The target is a lipoyl-binding domain-containing protein from Actinomycetes.

Target sequence: MVEVLFPMMTGDPQDQGVLTLWLVPDGDAVRPYQVLAEVTIDKFDAEINAPAAGVLTWHVQEGDEVAQGAVIATIA

Starting antibody Fv, numbered sequentially along each chain: VH: DVQLKQSGPGLVQPSQSLSITCTVSGFPLTKRAIHWVRQSPGKGLEWLGVIKAAGETNYNAAFISRLTISKDNSKSQVFFKMNSLQANDTGIYYCGRLDLDIPIPYWGQGTSVTVSS VL: DIQMTQTTSSLSASLGDRVTISCRASQDISGAVNWYQQKPDGTVKLLIYYASRLNSGVPSRFSGSGSGTDYSLTISNLEQEDIATYFCQQDYSTEWTFGGGTKLEIK

Structure prediction before any mutation:
Amino acid sequence: MVEVLFPMMTGDPQDQGVLTLWLVPDGDAVRPYQVLAEVTIDKFDAEINAPAAGVLTWHVQEGDEVAQGAVIATIA
Amino acid sequence: DVQLKQSGPGLVQPSQSLSITCTVSGFPLTKRAIHWVRQSPGKGLEWLGVIKAAGETNYNAAFISRLTISKDNSKSQVFFKMNSLQANDTGIYYCGRLDLDIPIPYWGQGTSVTVSS
Amino acid sequence: DIQMTQTTSSLSASLGDRVTISCRASQDISGAVNWYQQKPDGTVKLLIYYASRLNSGVPSRFSGSGSGTDYSLTISNLEQEDIATYFCQQDYSTEWTFGGGTKLEIK
Repeated sequence: MVEVLFPMMTGDPQDQGVLTLWLVPDGDAVRPYQVLAEVTIDKFDAEINAPAAGVLTWHVQEGDEVAQGAVIATIA
Repeated sequence: DVQLKQSGPGLVQPSQSLSITCTVSGFPLTKRAIHWVRQSPGKGLEWLGVIKAAGETNYNAAFISRLTISKDNSKSQVFFKMNSLQANDTGIYYCGRLDLDIPIPYWGQGTSVTVSS
Repeated sequence: DIQMTQTTSSLSASLGDRVTISCRASQDISGAVNWYQQKPDGTVKLLIYYASRLNSGVPSRFSGSGSGTDYSLTISNLEQEDIATYFCQQDYSTEWTFGGGTKLEIK
């Protein structure tokens, strides 16, 4: 099982961002580097890449506030 | 339109460094990973590494000691630097862009690199 | 590393033929295989991803199939522009690997 984390995008680890869009449905198979989601913190946008192959399980929903470094999904 | 344009051909002396710049257009580097692949006569196609949208890198274990990939998002440039080149590093080096679930649908034109023996 | 094996290094065929190129992975990769075309001038393009999905702009005469460890690329109605070397590649692991390539020539 591999955790997918909200990236560290700012200099203050206490800053929270938002998961704005899932590009892969909950329960779908993914491959490494595949784009999983879009996230935003302050005015910075980023896309999250899969760290491994496996089945994706969402831990957060679109629109959720998420701390940097927090688990947003798992891949197994 | 998505384009990746690479710096020109390289002639490199043994043990010297190779530097290639991949200049992208049609997308922001904050949104897509950029992969590097080479083709050599002895080994065919080899994946060398990736710089992800958020800036984290992953390298082929065989190259990790001498390869650095970096980028400047504001200039839309990805930088490839490989040290200690030898004759078997001769080949064509490509940058390529991953798109969502499609591994490399967009490729640069390639940079021909010759390491004189 | 996951080894990708293309046992046929070169293949000769006639215009209009149906050609199948094979690729075997050293372990089950659950369809995580992609196919690339490299033209003689060095131009590389993606044809098929995730075993059977056709990349945008690729002619429908190209198709992919397979599962587990065994995969293939099929070219129906071979055309002159299909002279190229074809590579399979796995993206099941974080270290991508390519097959050795199959060079296709037209008789």

All structures here are modeled, and every effect on binding is a prediction rather than a measurement.

The first trial makes heavy K52L in CDR-H2, where the lysine lies against target Tyr33 and Asn49. The substitution is expected to enhance affinity and enters the parent sequence, the best design so far. Leucine keeps both contacts, and probably suits the aromatic ring better because it brings no charge that needs water around it.

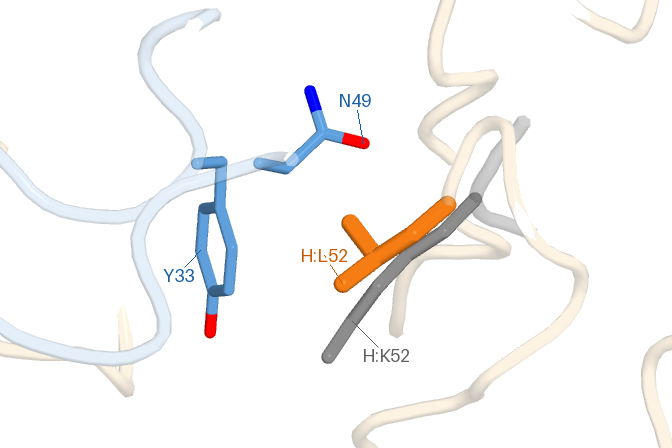
Heavy K52L beside target Tyr33 and Asn49, with the old side chain in gray, the new one in orange and target residues in blue. Throughout, dashed lines are the polar contacts of just the one model drawn; the text goes by what most predictions agree on, which may be fewer bonds.

Heavy R32D replaces a CDR-H1 arginine that forms a salt bridge with target Glu47. The calculation rates the variant about level with the parent sequence, which is retained. Aspartate puts a negative charge near Glu47 without evident cost, suggesting that the bridge contributes little.

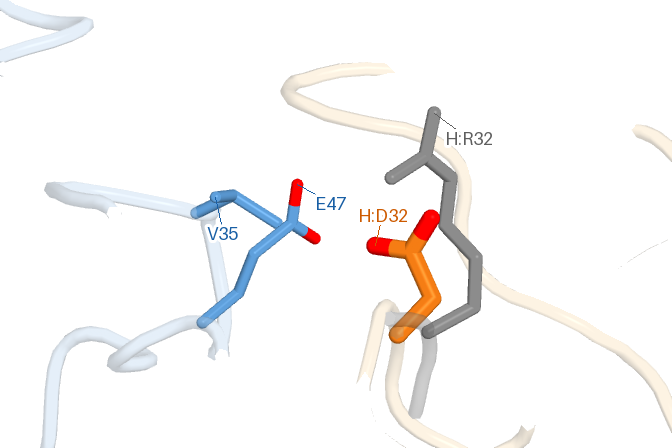
Heavy R32D with target Val35 and Glu47.

Light S93T alters a CDR-L3 serine that only grazes target Pro32. Predicted affinity is essentially unchanged, and serine stays. Threonine makes the same marginal contact, so its extra methyl group apparently finds little to do. Elsewhere, heavy Lys31 loses a salt bridge with target Glu38.

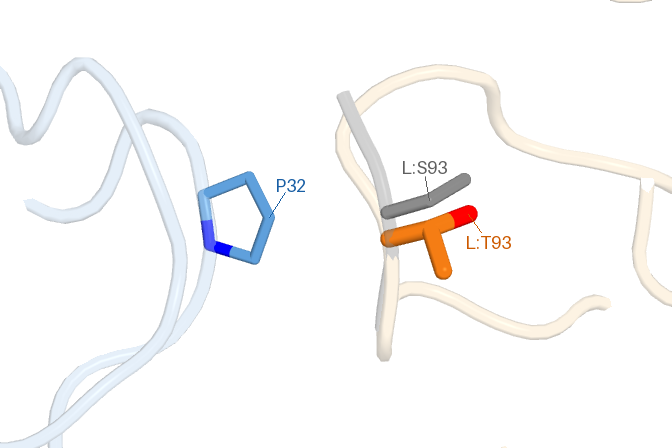
Light S93T with target Pro32.

The next trial combines heavy V50D in CDR-H2 with heavy L98T in CDR-H3. Both original side chains rest against target Tyr33. The pair is strongly disfavored by the calculation and is dropped. The variant has no reliable modeled placement on the target, so its contacts cannot be read. Burying an aspartate beside the ring is a plausible cause, although neither substitution is tested alone.

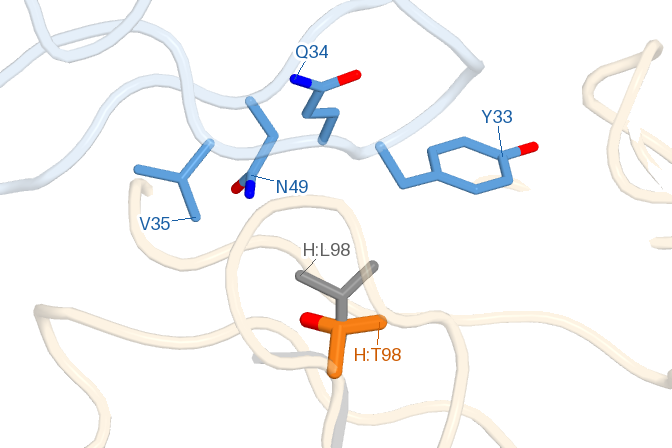
Heavy L98T, with the variant overlaid on the earlier design's pose, near target Tyr33, Gln34, Val35 and Asn49.

Heavy K31F is paired with heavy E56Q. In the parent sequence, Lys31 of CDR-H1 bridges to target Glu38 and lies against Glu47, while Glu56 of CDR-H2 makes no persistent contact. This variant is superior by the score, and both substitutions are carried forward. Phe31 gives up the salt bridge but covers target Asp45, Ala46 and Glu47, and neighboring heavy Thr30 now meets Ala46. Gln56 stays clear of the target. Broader coverage of this strand may explain the gain, though removing the charge at heavy position 56 could also contribute.

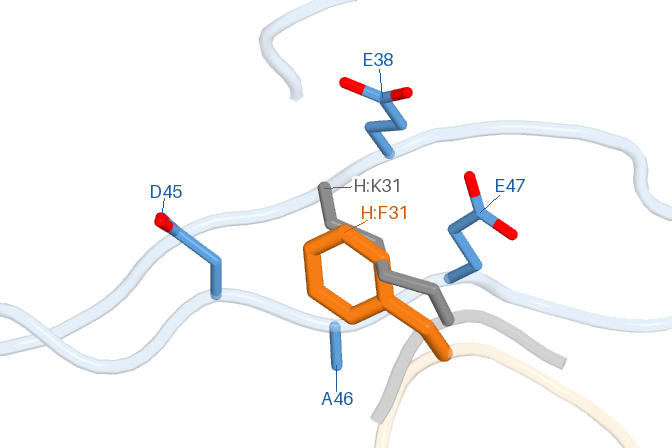
Heavy K31F with target Glu38, Asp45, Ala46 and Glu47.

Heavy L100G removes a CDR-H3 side chain that leans on target Val35, at a position also joined to Val35 by a hydrogen bond between the backbones. The calculation favors glycine, which joins the parent sequence. The backbone bond survives without the side-chain contact. Heavy Asn58 also settles against target Tyr33, while heavy Thr30 leaves Ala46. The backbone seems to be what matters here, and glycine may let it fit with less crowding.

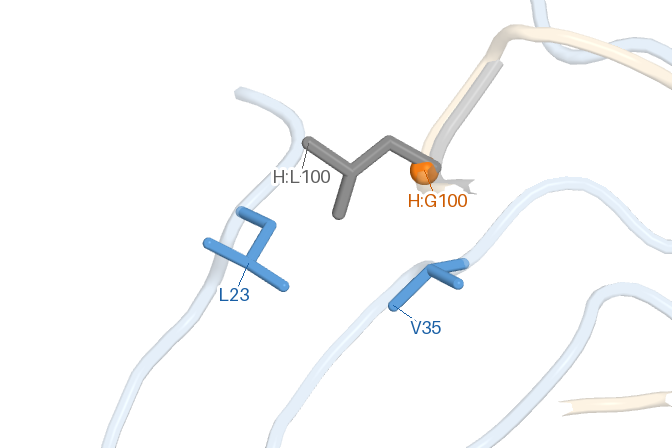
Heavy L100G with target Leu23 and Val35.

Light Y50S and light D91K change two residues that flank target Arg31. Tyr50 of CDR-L2 lies against the arginine, and Asp91 of CDR-L3 both touches it and forms a salt bridge with it. Together they are expected to reduce affinity greatly, and neither is kept. Ser50 has no lasting contact, and Lys91 only brushes target Pro32. Heavy Thr30 reaches target Met9, but the backbone bonds from heavy Gly100 to Val35 and heavy Asp101 to Arg31 disappear, as does the packing of heavy Asn58 against Tyr33. Stripping the arginine of its partners while placing a positive charge nearby probably unsettles the wider interface.

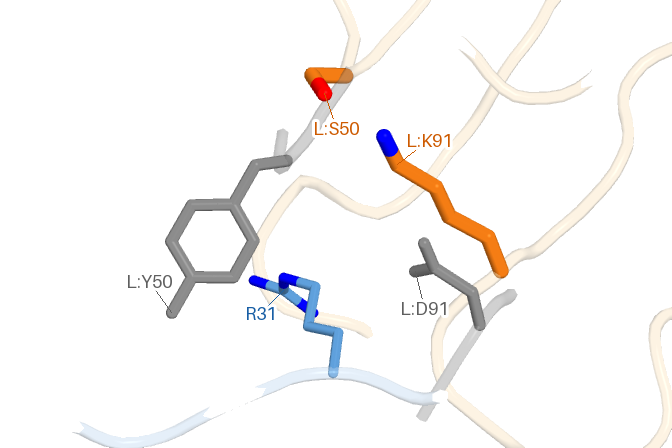
Light D91K and light Y50S with target Arg31.

Light D91Y is tried with light T94M, both in CDR-L3. Asp91 supplies the salt bridge to target Arg31, while Thr94 contacts target Pro32 and shares a backbone hydrogen bond with Tyr33. The result is far inferior by the score, so the parent sequence stands. Tyr91 touches the arginine but cannot balance its charge. Met94 preserves the threonine's contacts and adds target Ala52. The heavy chain loses the Gly100 bond to Val35, along with packing of Ala53 against Glu47 and Asn58 against Tyr33. The missing salt bridge is a likely factor, but the bulkier methionine may share responsibility.

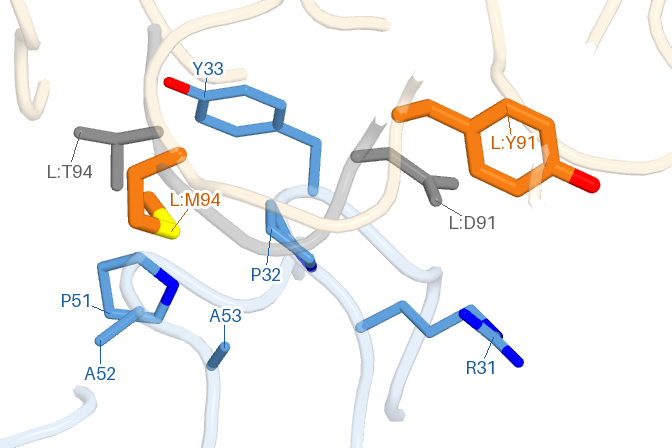
Light T94M and light D91Y with target Arg31, Pro32, Tyr33, Pro51, Ala52 and Ala53.

Heavy A53G and heavy L98S each shorten a side chain. Ala53 of CDR-H2 touches target Glu47 and has a backbone hydrogen bond with Asn49, and Leu98 borders target Tyr33. The combination is expected to enhance affinity and becomes the parent sequence. Gly53 retains only the backbone bond, and Ser98 makes no consistent contact. Heavy Asp101 gains a salt bridge with target Arg31, and heavy Thr30 returns to Ala46. Heavy Arg32 loses its bridge to Glu47, and light Asp91 holds Arg31 through its salt bridge alone. Smaller residues may let the loops settle more favorably, though the credit cannot be divided. Leu98 is evidently dispensable in this setting, which points toward V50D as the cause of the earlier drop.

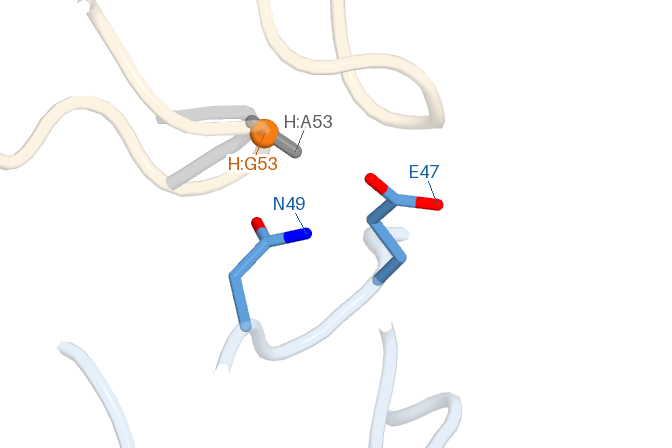
Heavy A53G with target Glu47 and Asn49.

Heavy N58D adds a charge at a CDR-H2 residue that hydrogen bonds to target Tyr33 and lies against it. The calculation shows no clear preference, and asparagine remains. Aspartate keeps both interactions, and light Thr94 gains packing against Tyr33. The two similarly shaped side chains appear to serve equally well as hydrogen-bond partners.

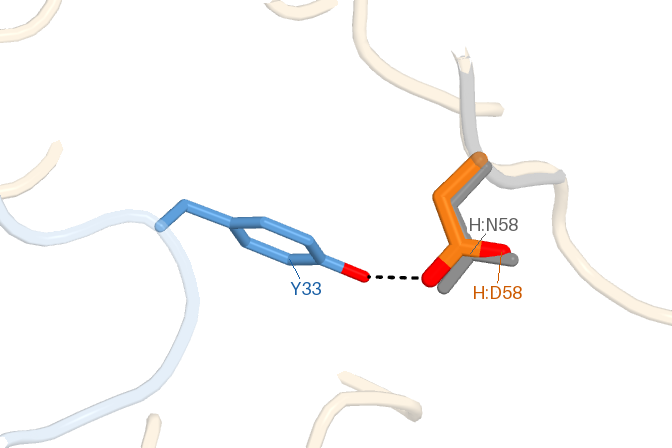
Heavy N58D with target Tyr33.

Light Y92F removes the hydroxyl from a CDR-L3 tyrosine in faint contact with target Pro32 and Ala53. The variant is comparable by the score and is not adopted. Phenylalanine skims the same residues, implying that the hydroxyl has little role at the interface.

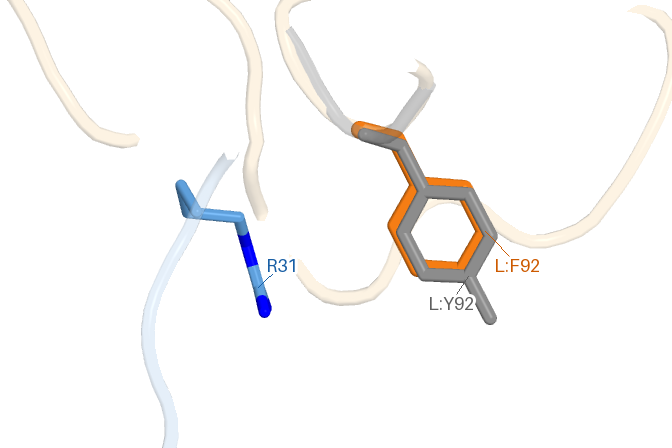
Light Y92F with target Arg31.

Light Y50H and light D91Y replace, respectively, the ring that lies against target Arg31 and a carboxylate that pairs with it. This combination is disfavored by the calculation and is set aside. His50 does not hold a contact, and Tyr91 offers packing in place of the salt bridge. Heavy Asp101 loses both its bridge and its backbone bond to Arg31, and the bond from heavy Gly100 to Val35 breaks. That last bond is lost in every variant lacking Asp91, suggesting that the light-chain hold on the arginine helps position CDR-H3.

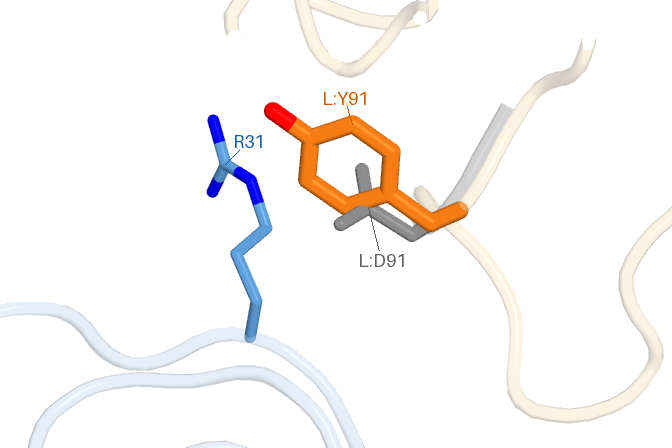
Light D91Y with target Arg31.

Heavy G100E introduces a side chain where glycine meets target Val35 solely through the backbone. The substitution is expected to reduce affinity, so glycine is retained. Glutamate preserves the backbone bond and reaches target Leu23, while heavy Arg32 regains its bridge to Glu47. A carboxylate is probably a poor match for this nonpolar patch. Since leucine also trails glycine, bulk itself may carry a cost.

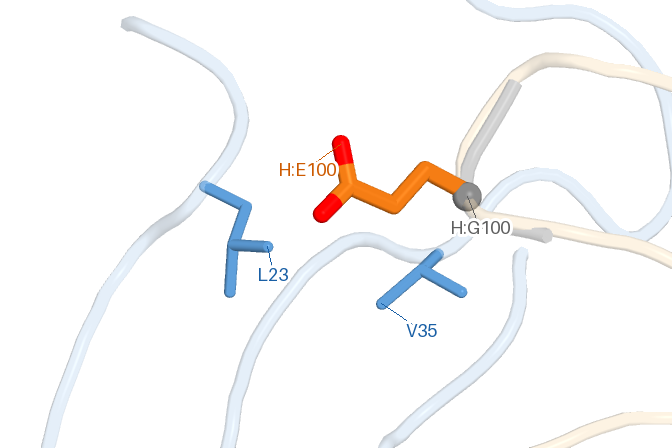
Heavy G100E with target Leu23 and Val35.

Heavy G100S, at the same backbone link to target Val35, is combined with light Y50S, which removes the ring beside target Arg31. The pair is inferior by the score and is not carried forward. Ser100 keeps the backbone bond, Ser50 hydrogen bonds to the arginine, and light Arg53 no longer sits close to that like charge. These apparent benefits may be outweighed by the loss of aromatic packing, the loss of glycine's flexibility, or both.

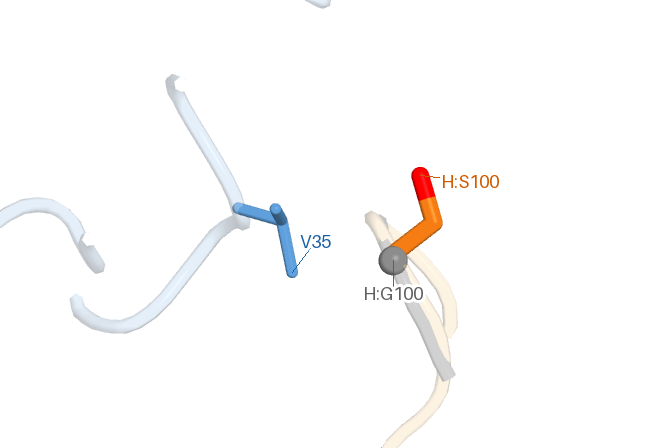
Heavy G100S with target Val35.

Heavy F31I is made together with light S93A. In the parent sequence, Phe31 spans target Glu38, Asp45, Ala46 and Glu47, whereas Ser93 just reaches target Pro32. The calculation disfavors the variant, leaving the parent sequence in place. Ile31 contacts only Asp45 and Ala46, Ala93 remains marginal, and heavy Arg32 again bridges to Glu47. The narrower coverage by isoleucine is the likelier cause, although it is not isolated.

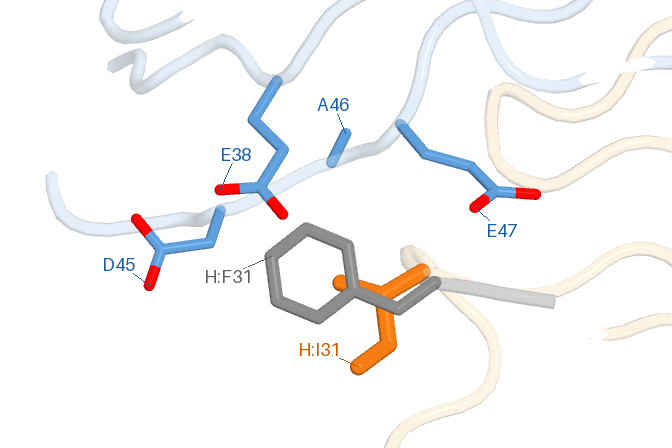
Heavy F31I with target Glu38, Asp45, Ala46 and Glu47.

The best design overall carries heavy K31F, K52L, A53G, E56Q, L98S and L100G, with the light chain unchanged. It is far superior to the starting antibody by the score, and its interface is modeled with confidence.

Final sequence: VH: DVQLKQSGPGLVQPSQSLSITCTVSGFPLTFRAIHWVRQSPGKGLEWLGVILGAGQTNYNAAFISRLTISKDNSKSQVFFKMNSLQANDTGIYYCGRSDGDIPIPYWGQGTSVTVSS VL: DIQMTQTTSSLSASLGDRVTISCRASQDISGAVNWYQQKPDGTVKLLIYYASRLNSGVPSRFSGSGSGTDYSLTISNLEQEDIATYFCQQDYSTEWTFGGGTKLEIK

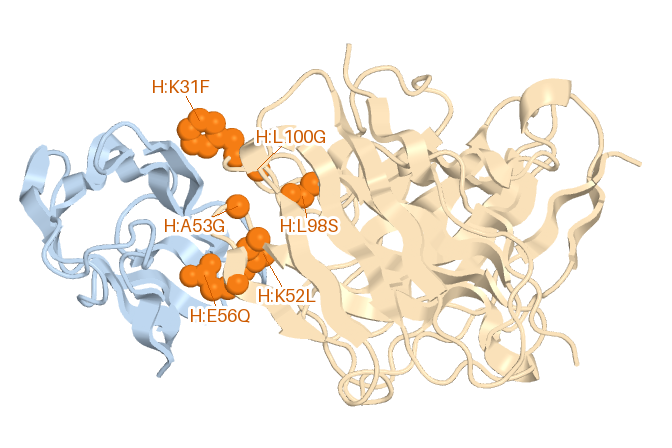
The whole final complex, with the target in pale blue, the binder in pale orange and side chains that differ from the start as orange spheres.

The predictions favor a binder that encloses target Tyr33 in a largely uncharged pocket, formed here by heavy His35, Trp47, Val50 and Leu52 and light Trp96. Heavy position 58 supplies a hydrogen bond from either asparagine or aspartate, and light Thr94 adds a backbone bond. Target Arg31 is best served by carboxylates at light 91 and heavy 101 and a tyrosine at light 50, although the light-chain positions are changed only in paired substitutions. The target strand from Asp45 to Glu47 appears to prefer a broad aromatic side chain at heavy 31, with heavy Thr30 hydrogen bonding alongside. Glycine suits the backbone links from heavy 100 to target Val35 and, less certainly, from heavy 53 to target Asn49.

The calculations argue against an acid at heavy 50, a larger or charged residue at heavy 100, and replacement of the light-chain partners of Arg31. Little is expected from tuning the charge at heavy 32 or from conservative substitutions at light 92 and 93.